The target is a beta-lactamase from Alphaproteobacteria.

Target sequence: MTEYLCKTCGTQYPDQNPDPELPPSHCPICEDERQYVPETGQQWITSSELKAQHKIKRTEHGPGLYSFEIVPRAAIGQRAFFIQTPYGNILWDCLAILDQSTIDWIKNKGGLAAIAISHPHYYTAMGDWSDAFDQAEIYLHHDDAKWVQKWHPAVHHWTGNNIKLNTDITLIKCGGHFEGGTVLHWQQGKGFLFTGDIMQIVADRKYVSFMRSYPNYIPLPATKVKEIGNSVADYDFDTVHGAFAGRTISNNGKQAVERSVTRYINALQAS

Starting binder: SEDARIASRIREIFKKYVEIFLRSPNMSDEDAEQLYQQFRDEMEQLMAGVENENLKDLMDVKLDNFDIMLLQR

In silico complex, binder last:
């Protein structure tokens, strides 16, 4: 199986008809205004080529919390989180590759009960991750279902404003960046929020920001930013983990989200 | 007004750096950090002595926007 990935966003595609040795003709993800097709044109890489050039770096963030990222960087460059709970281990977001050392490591920690993904840009190779861990159920918000490029039987398109994965883990639909844009709340200690691209932690690690498109700098309107803030208002959290290495608010995370909503809306009105 | 003029210059500087970014498809992590620092320095120089909180918020959000653009390049 050839199964090409988009080099820009990391989305995995099924083998093409009639010739699976040829790449897809285009990437609908990168053609959307939330992404871009590089000026040099759409480029493709096979899963085998990507795995030959990259590996997964694991980082420990504390008891039961680890992140994975592709090194050297490939595609968008996001991290995914591995969250251990008494009720099963959860992968938050996903990566374009999965190597054998990571498979072995996760299995030694008890495997994966589920995979939950914030938005379509991070679906990546979700089927490969699910297959490696006994068809671990993949939770995607149904409002983003049209963005799935490669079907997989483990995908569960959940509905509504929130869903509990287990006693400690809740997925919260915020919208914004994508209509089904989702964050994860982990009820551990003072609480953790995992935001993907729904809220991006900025350079000072004291604020988050919001965009419809980050690479094309298309802002969110004030109503959408308020909706994101309202979606998490009833949850307690002190730590916010964003999509990129080092982008973590280590304390007072709820207050940081609240002031970021206010500042962003004020900036929109300064226009 | 003076505030409107400063807001316009904030947006002009932002557009300048976005254009540099868009013409730089193979930017390393080190190049990206340097470009962000140049952008931040130019914004801080413009905003020296400015007390208007709405203009400070505009600058800060533009700094955030550019930081995240570079992060997701």
């Amino acid at each position: 199986m050839t199964e090409y990935l988009c080099k820009t966003c990391g989305t995995q595609y099924p083998d093409q008809n009639p010739d699976p040795e040829l790449p897809p003709s285009h990437c609908p993800i990168c053609e959307d205004e939330r992404q871009y097709v590089p000026e040099t044109g759409q480029q493709w890489i096979t899963s085998s080529e990507l795995k030959a050039q990259h590996k997964i770096k694991r980082t420990e963030h504390g008891p039961g919390l680890y992140s994975f990222e592709i090194v050297p960087r490939a595609a968008i460059g996001q991290r995914a989180f591995f969250i251990q709970t008494p009720y099963g281990n959860i992968l938050w977001d996903c990566l374009a590759i999965l190597d054998q050392s990571t498979i072995d490591w996760i299995k030694n920690k008890g495997g994966l009960a589920a995979i939950a993904i914030s938005h379509p840009h991070y679906y990546t190779a979700m089927g490969d991750w699910s297959d490696a861990f006994d068809q671990a159920e993949i939770y995607l918000h149904h409002d983003d279902a049209k963005w799935v490029q490669k079907w997989h039987p483990a995908v569960h398109h959940w509905t509504g404003n929130n869903i509990k994965l287990n006693t400690d883990i809740t997925l919260i639909k915020c919208g914004g960046h994508f209509e089904g844009g989702t964050v994860l709340h982990w009820q551990q200690g003072k609480g953790f929020l995992f935001t993907g691209d729904i809220m991006q932690i900025v350079a000072d690690r004291k604020y988050v920001s919001f965009m419809r498109s980050y690479p094309n700098y298309i802002p969110l309107p004030a109503t959408k930013v308020k909706e994101i803030g309202n979606s998490v208002a009833d949850y307690d959290f002190d730590t916010v983990h964003g999509a990129f290495a080092g982008r973590t608010i280590s304390n007072n995370g709820k207050q940081a989200v609240e002031r970021s909503v206010t500042r962003y809306i004020n900036a929109l009105q300064a226009s | 007004s003076e505030d409107a003029r400063i807001a316009s210059r904030i947006r002009e500087i932002f557009k300048k750096y976005v254009e540099i970014f868009l013409r730089s498809p193979n930017m390393s992590d080190e190049d990206a950090e340097q470009l962000y620092q140049q952008f931040r320095d130019e914004m801080e120089q413009l905003m020296a002595g400015v007390e208007n909180e709405n203009l400070k918020d505009l600058m800060d959000v533009k700094l955030d926007n550019f930081d995240i653009m570079l992060l997701q390049r």

All structures and outcomes described here are computed, and none has been confirmed by experiment.

## Step 1: D57L

D57, in binder helix 3, lies against target R263 and N266 and hydrogen-bonds to the latter. The predicted outcome of D57L is a large loss of binding. The variant cannot be placed reliably on the target, but leucine's inability to form that hydrogen bond is a plausible cause.

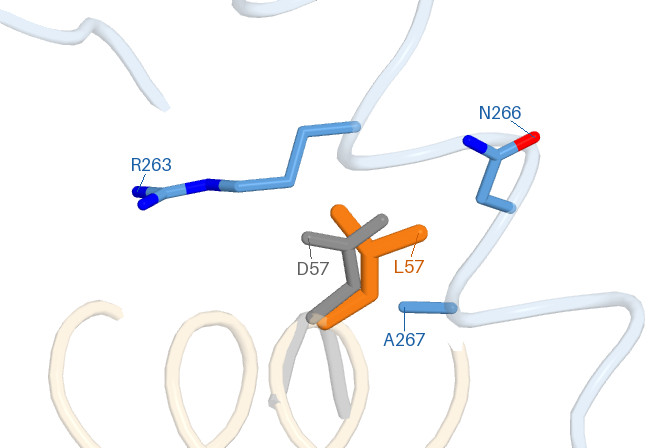
D57L overlaid on the parent's pose, with the old side chain gray, the new one orange and target R263, N266 and A267 blue. These views use one predicted model apiece and draw its polar contacts as dashes; the text goes by what most predictions agree on, which may be fewer bonds.

## Step 2: V61K

V61, in helix 3, nestles among target R263, Y264 and A267. With V61K, the binder is predicted to bind far less tightly. No dependable pose emerges; a long, charged side chain probably fits poorly in this space, particularly beside an arginine.

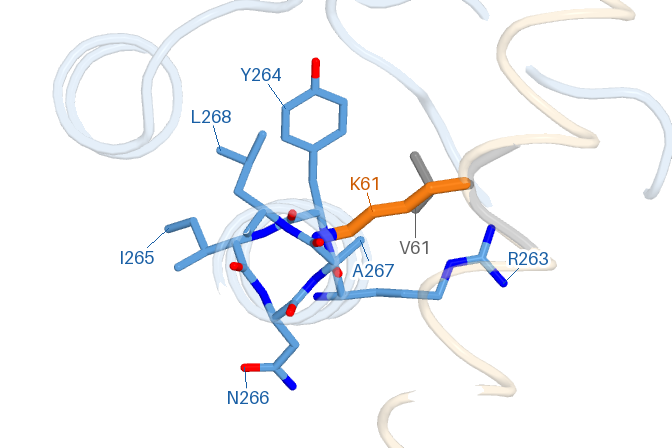
V61K overlaid on the parent's pose, beside target R263, Y264 and A267.

## Step 3: Q72M

Near the end of helix 3, Q72 hydrogen-bonds to target D197 and touches Y214 and F244. Q72M is expected to improve binding, and the variant becomes the parent. Methionine gives up the hydrogen bond but keeps both aromatic contacts, suggesting that this site prefers a flexible, nonpolar side chain.

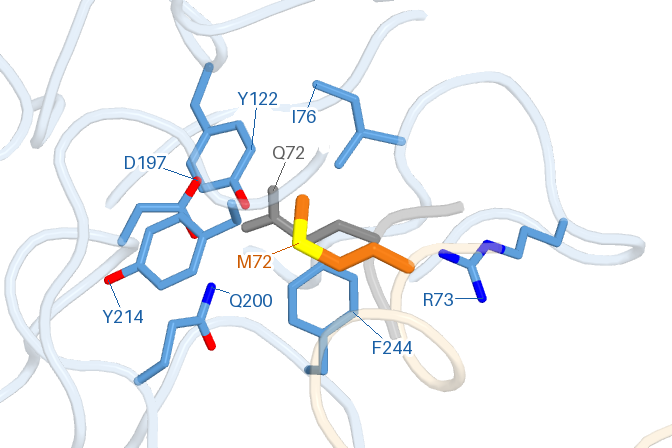
Q72M among target residues including D197, Y214 and F244.

## Step 4: L71F

L71, in helix 3, contacts target F244 and R247, and its backbone hydrogen-bonds to target R73. The computed outcome of L71F is a large loss of binding. The variant's placement is uncertain, although the rigid ring may be too bulky for the space that leucine fills.

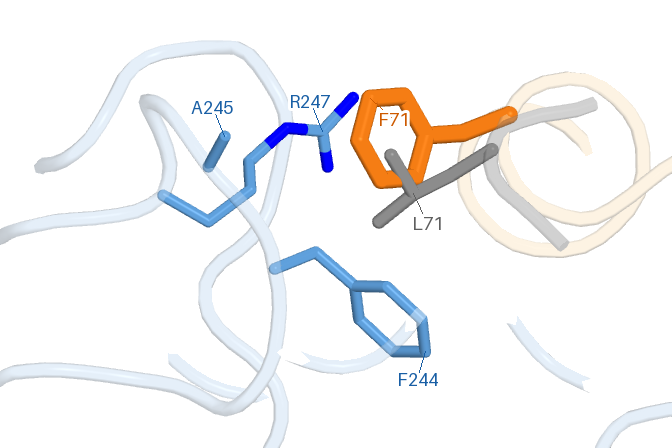
L71F beside target F244, A245 and R247.

## Step 5: D64Q

D64, in helix 3, touches target V202 and forms a salt bridge with target R263. With D64Q, the modelled binder holds the target much less tightly. Its new contacts cannot be assigned, but a neutral amide cannot preserve the salt bridge, which likely contributes to the loss.

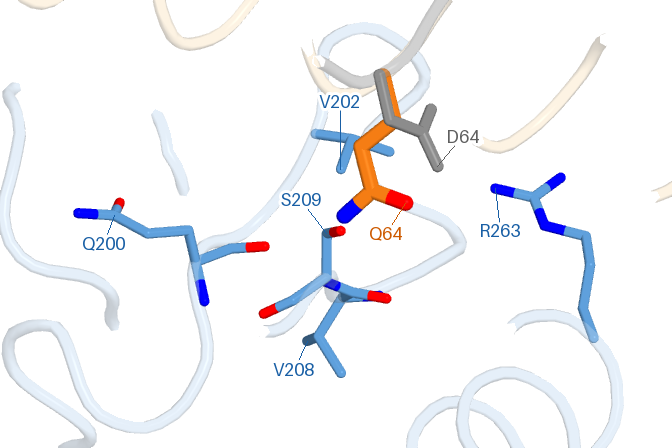
D64Q overlaid on the parent's pose, near target V202, S209 and R263.

## Step 6: V61L

In the current parent, V61 rests against target Y264 and A267. V61L is predicted to worsen binding sharply, and yields no trustworthy pose. Because both leucine and lysine fare badly here, the constraint is probably size or shape rather than charge alone.

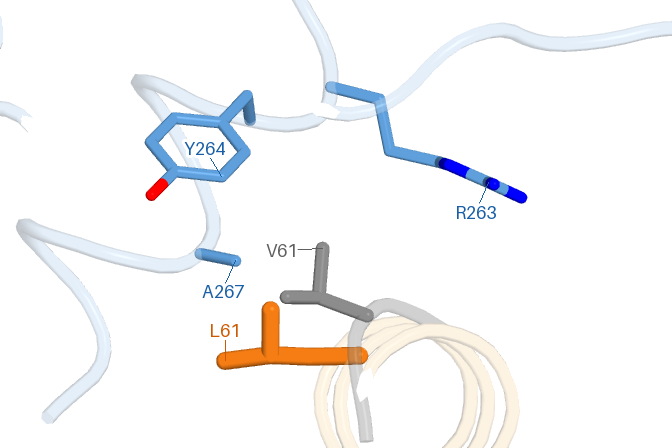
V61L beside target R263, Y264 and A267.

## Step 7: N54K

N54, early in helix 3, touches target A270. The predicted outcome of N54K is a gain in binding, and the change is kept. Lysine retains that contact, reaches target N266 and Q269, and hydrogen-bonds to Q269. Its length apparently lets it cover more of this target helix.

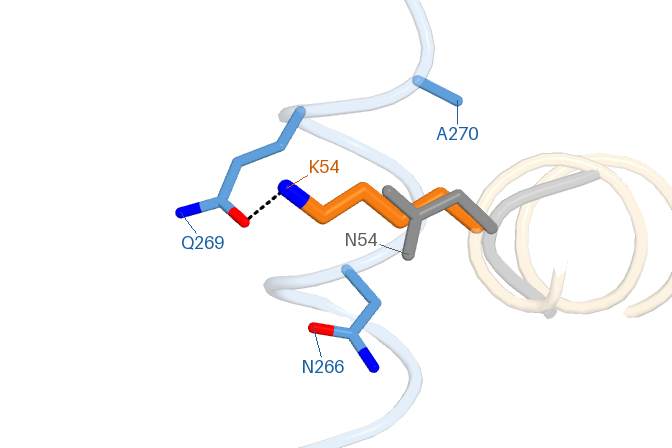
N54K with target N266, Q269 and A270.

## Step 8: N65D

N65, in helix 3, sits against target M211. With N65D, the binder is predicted to bind more tightly, and this variant becomes the parent. Aspartate touches the same methionine, so the contacts do not explain the gain.

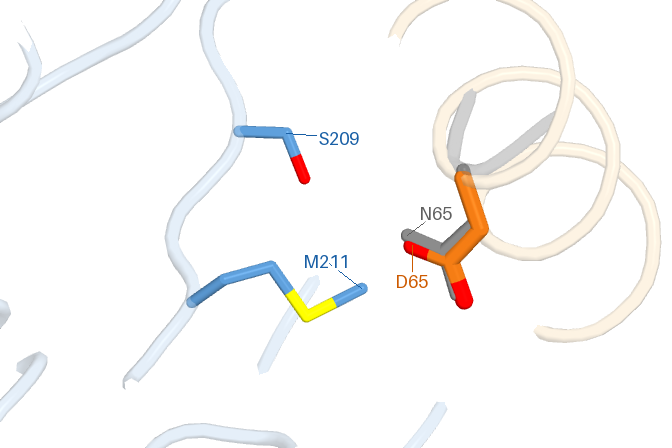
N65D near target S209 and M211.

## Step 9: F14H

F14 extends from helix 1 to meet target Y217. F14H is expected to worsen binding and is discarded. Histidine still reaches the tyrosine, but its smaller, more polar ring may make a poorer packing partner.

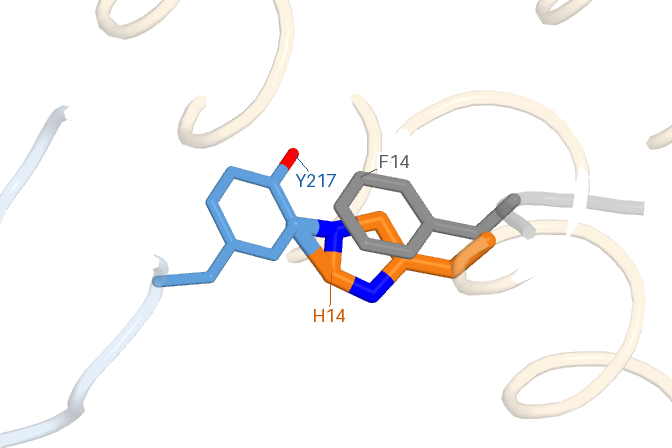
F14H beside target Y217.

## Step 10: L71F

The parent now includes K54 and D65, while L71 still meets target F244, R247 and, through its backbone, R73. The computed outcome of L71F on this parent is a loss of binding. Phenylalanine touches F244 and R247, but the bond to R73 disappears. Binder D60 also loses its salt bridge to target R263, D67 its hydrogen bond to target A203, and D57 its contact with target A267, although D65 gains a hydrogen bond to target S209. The larger ring may shift the whole helix.

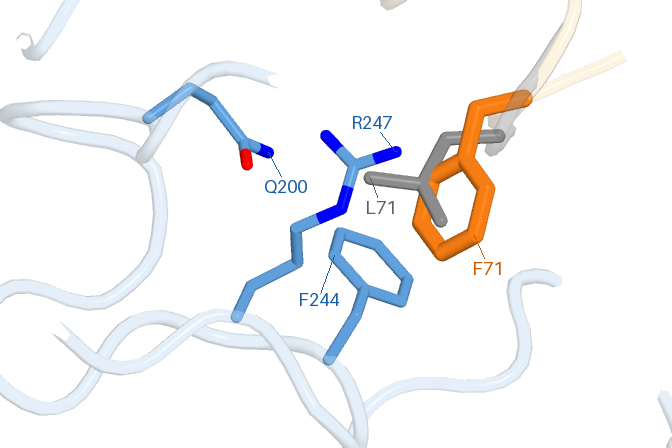
L71F with target Q200, F244 and R247.

## Step 11: D3N/D60A/K62L/D67E

Neither D3 in helix 1 nor K62 in helix 3 contacts the target consistently. Also in helix 3, D60 forms a salt bridge with target R263, while D67 forms one with target R247 and hydrogen-bonds to the backbone of target A203. With D3N/D60A/K62L/D67E, the binder is predicted to bind more tightly, and all four changes are carried forward.

N3 and L62 graze target S271 and Y217, respectively. A60 touches R263 without a salt bridge, and E67 keeps its charge pairing and its contact with A203 but not the backbone bond. Elsewhere, binder R11 gains a hydrogen bond to the backbone of target A267, and binder D65 gains bonds to target S209 and Y217. Binder V18 and D57 lose contact with target Y217 and A267, respectively. The new bonds may outweigh the losses, but no single change can be credited.

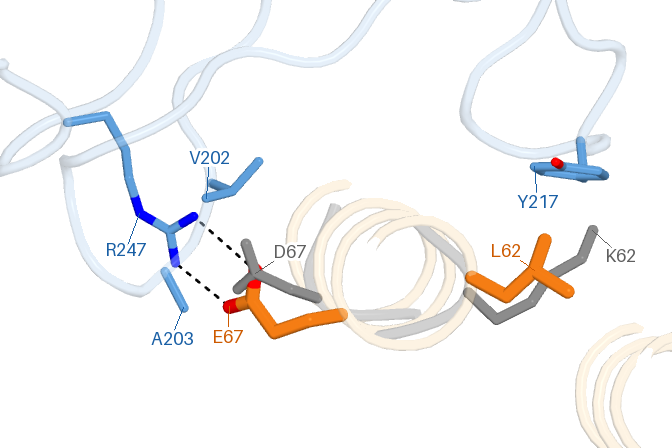
D67E and K62L with target V202, A203, Y217 and R247.

## Step 12: L22K

L22, in helix 1, only brushes target P215. L22K is predicted to leave binding about the same, so the parent stands. Lysine makes no lasting target contact. Binder D65 loses its hydrogen bond to target Y217 and binder L71 its contact with target R247, suggesting that neither interaction is essential.

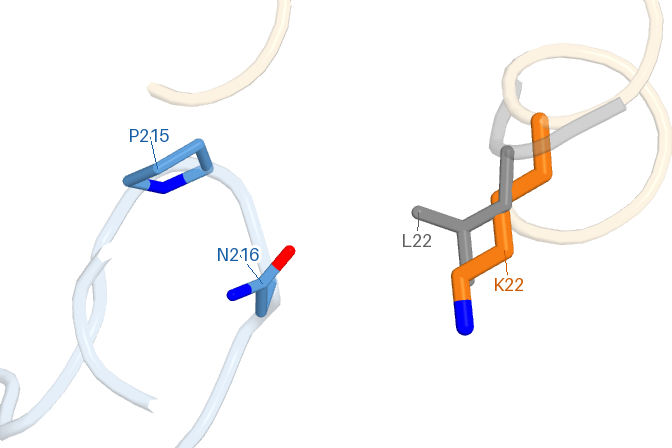
L22K near target P215 and N216.

## Step 13: F39A

F39, in helix 2, has no persistent contact with the target. The predicted outcome of F39A is no real change in binding, and it is not retained. Alanine also lies outside the interface, which probably explains the result.

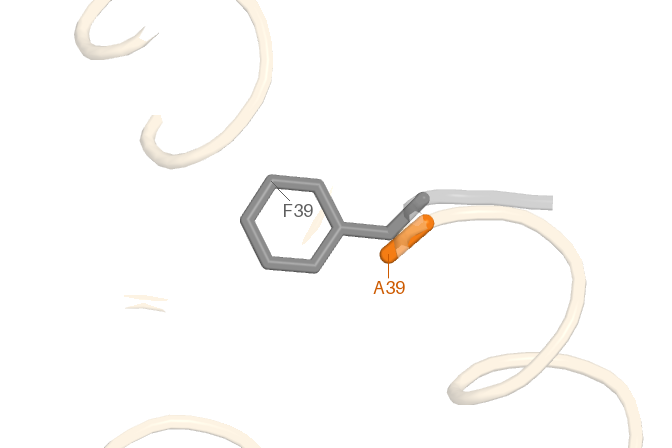
F39A, with no target residue close enough to show.

## Step 14: E53Q

E53, in helix 3, does not engage the target consistently. With E53Q, the modelled binder holds about as tightly, and the parent is unchanged. Glutamine finds no partner either, so this charge seems unimportant to the interface.

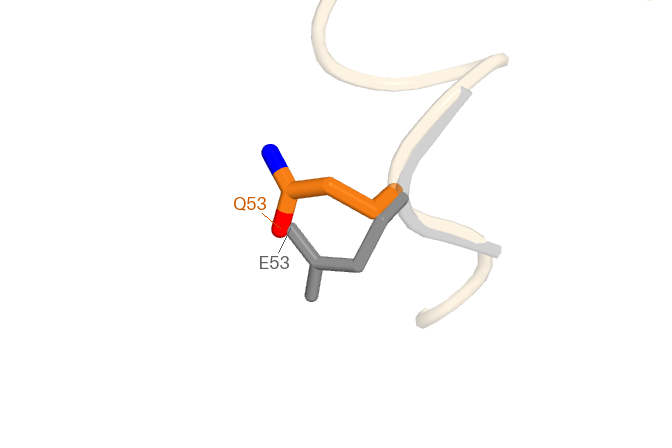
E53Q, with no target residue near enough to draw.

## Step 15: L55N

L55, in helix 3, makes only glancing contact with target A270. L55N is expected to leave binding alone and is not adopted. Asparagine remains similarly peripheral, and a new contact between binder A7 and target A270 appears to add little.

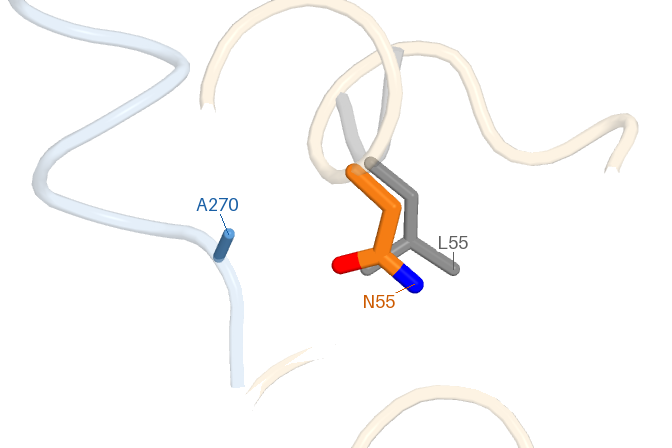
L55N beside target A270.

## Final design

The best design is that of step 11, which carries D3N/N54K/D60A/K62L/N65D/D67E/Q72M and is predicted to bind far better than the starting binder, with a confidently modelled interface.

Final sequence: SENARIASRIREIFKKYVEIFLRSPNMSDEDAEQLYQQFRDEMEQLMAGVENEKLKDLMAVLLDDFEIMLLMR

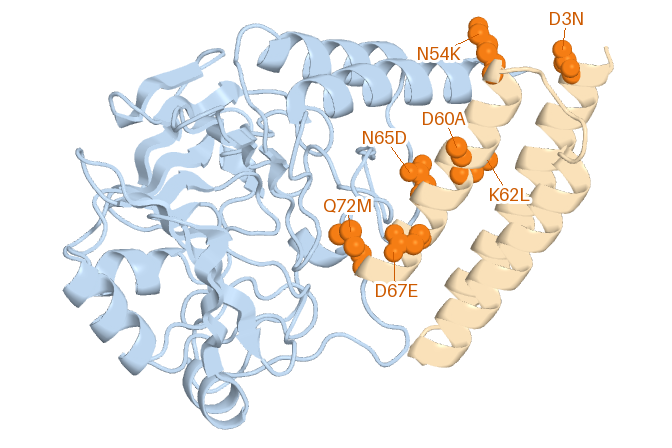
The final complex, with the target pale blue, the binder pale orange and side chains that differ from the start as orange spheres.

The predictions favor an interface carried by binder helix 3. Along the target helix bearing R263, they favor a long lysine at binder position 54, a hydrogen-bonding aspartate at 57, a compact valine at 61 and an aspartate at 64 to pair with the arginine. Aspartate is preferred to asparagine at 65, and an acidic residue at 67 pairs with target R247. Nonpolar I68, L71 and M72 cover the patch around target Y214 and F244. Binder F14 and M69 meet target Y217, while R11 bonds to the target backbone; R11, I68 and M69 are not varied, so their roles rest on modelled contacts alone.

The predictions disfavor larger side chains at 61 and 71, leucine at 57, glutamine at 64 and histidine at 14. The changes tried at peripheral positions 22, 39, 53 and 55 make little difference to computed binding.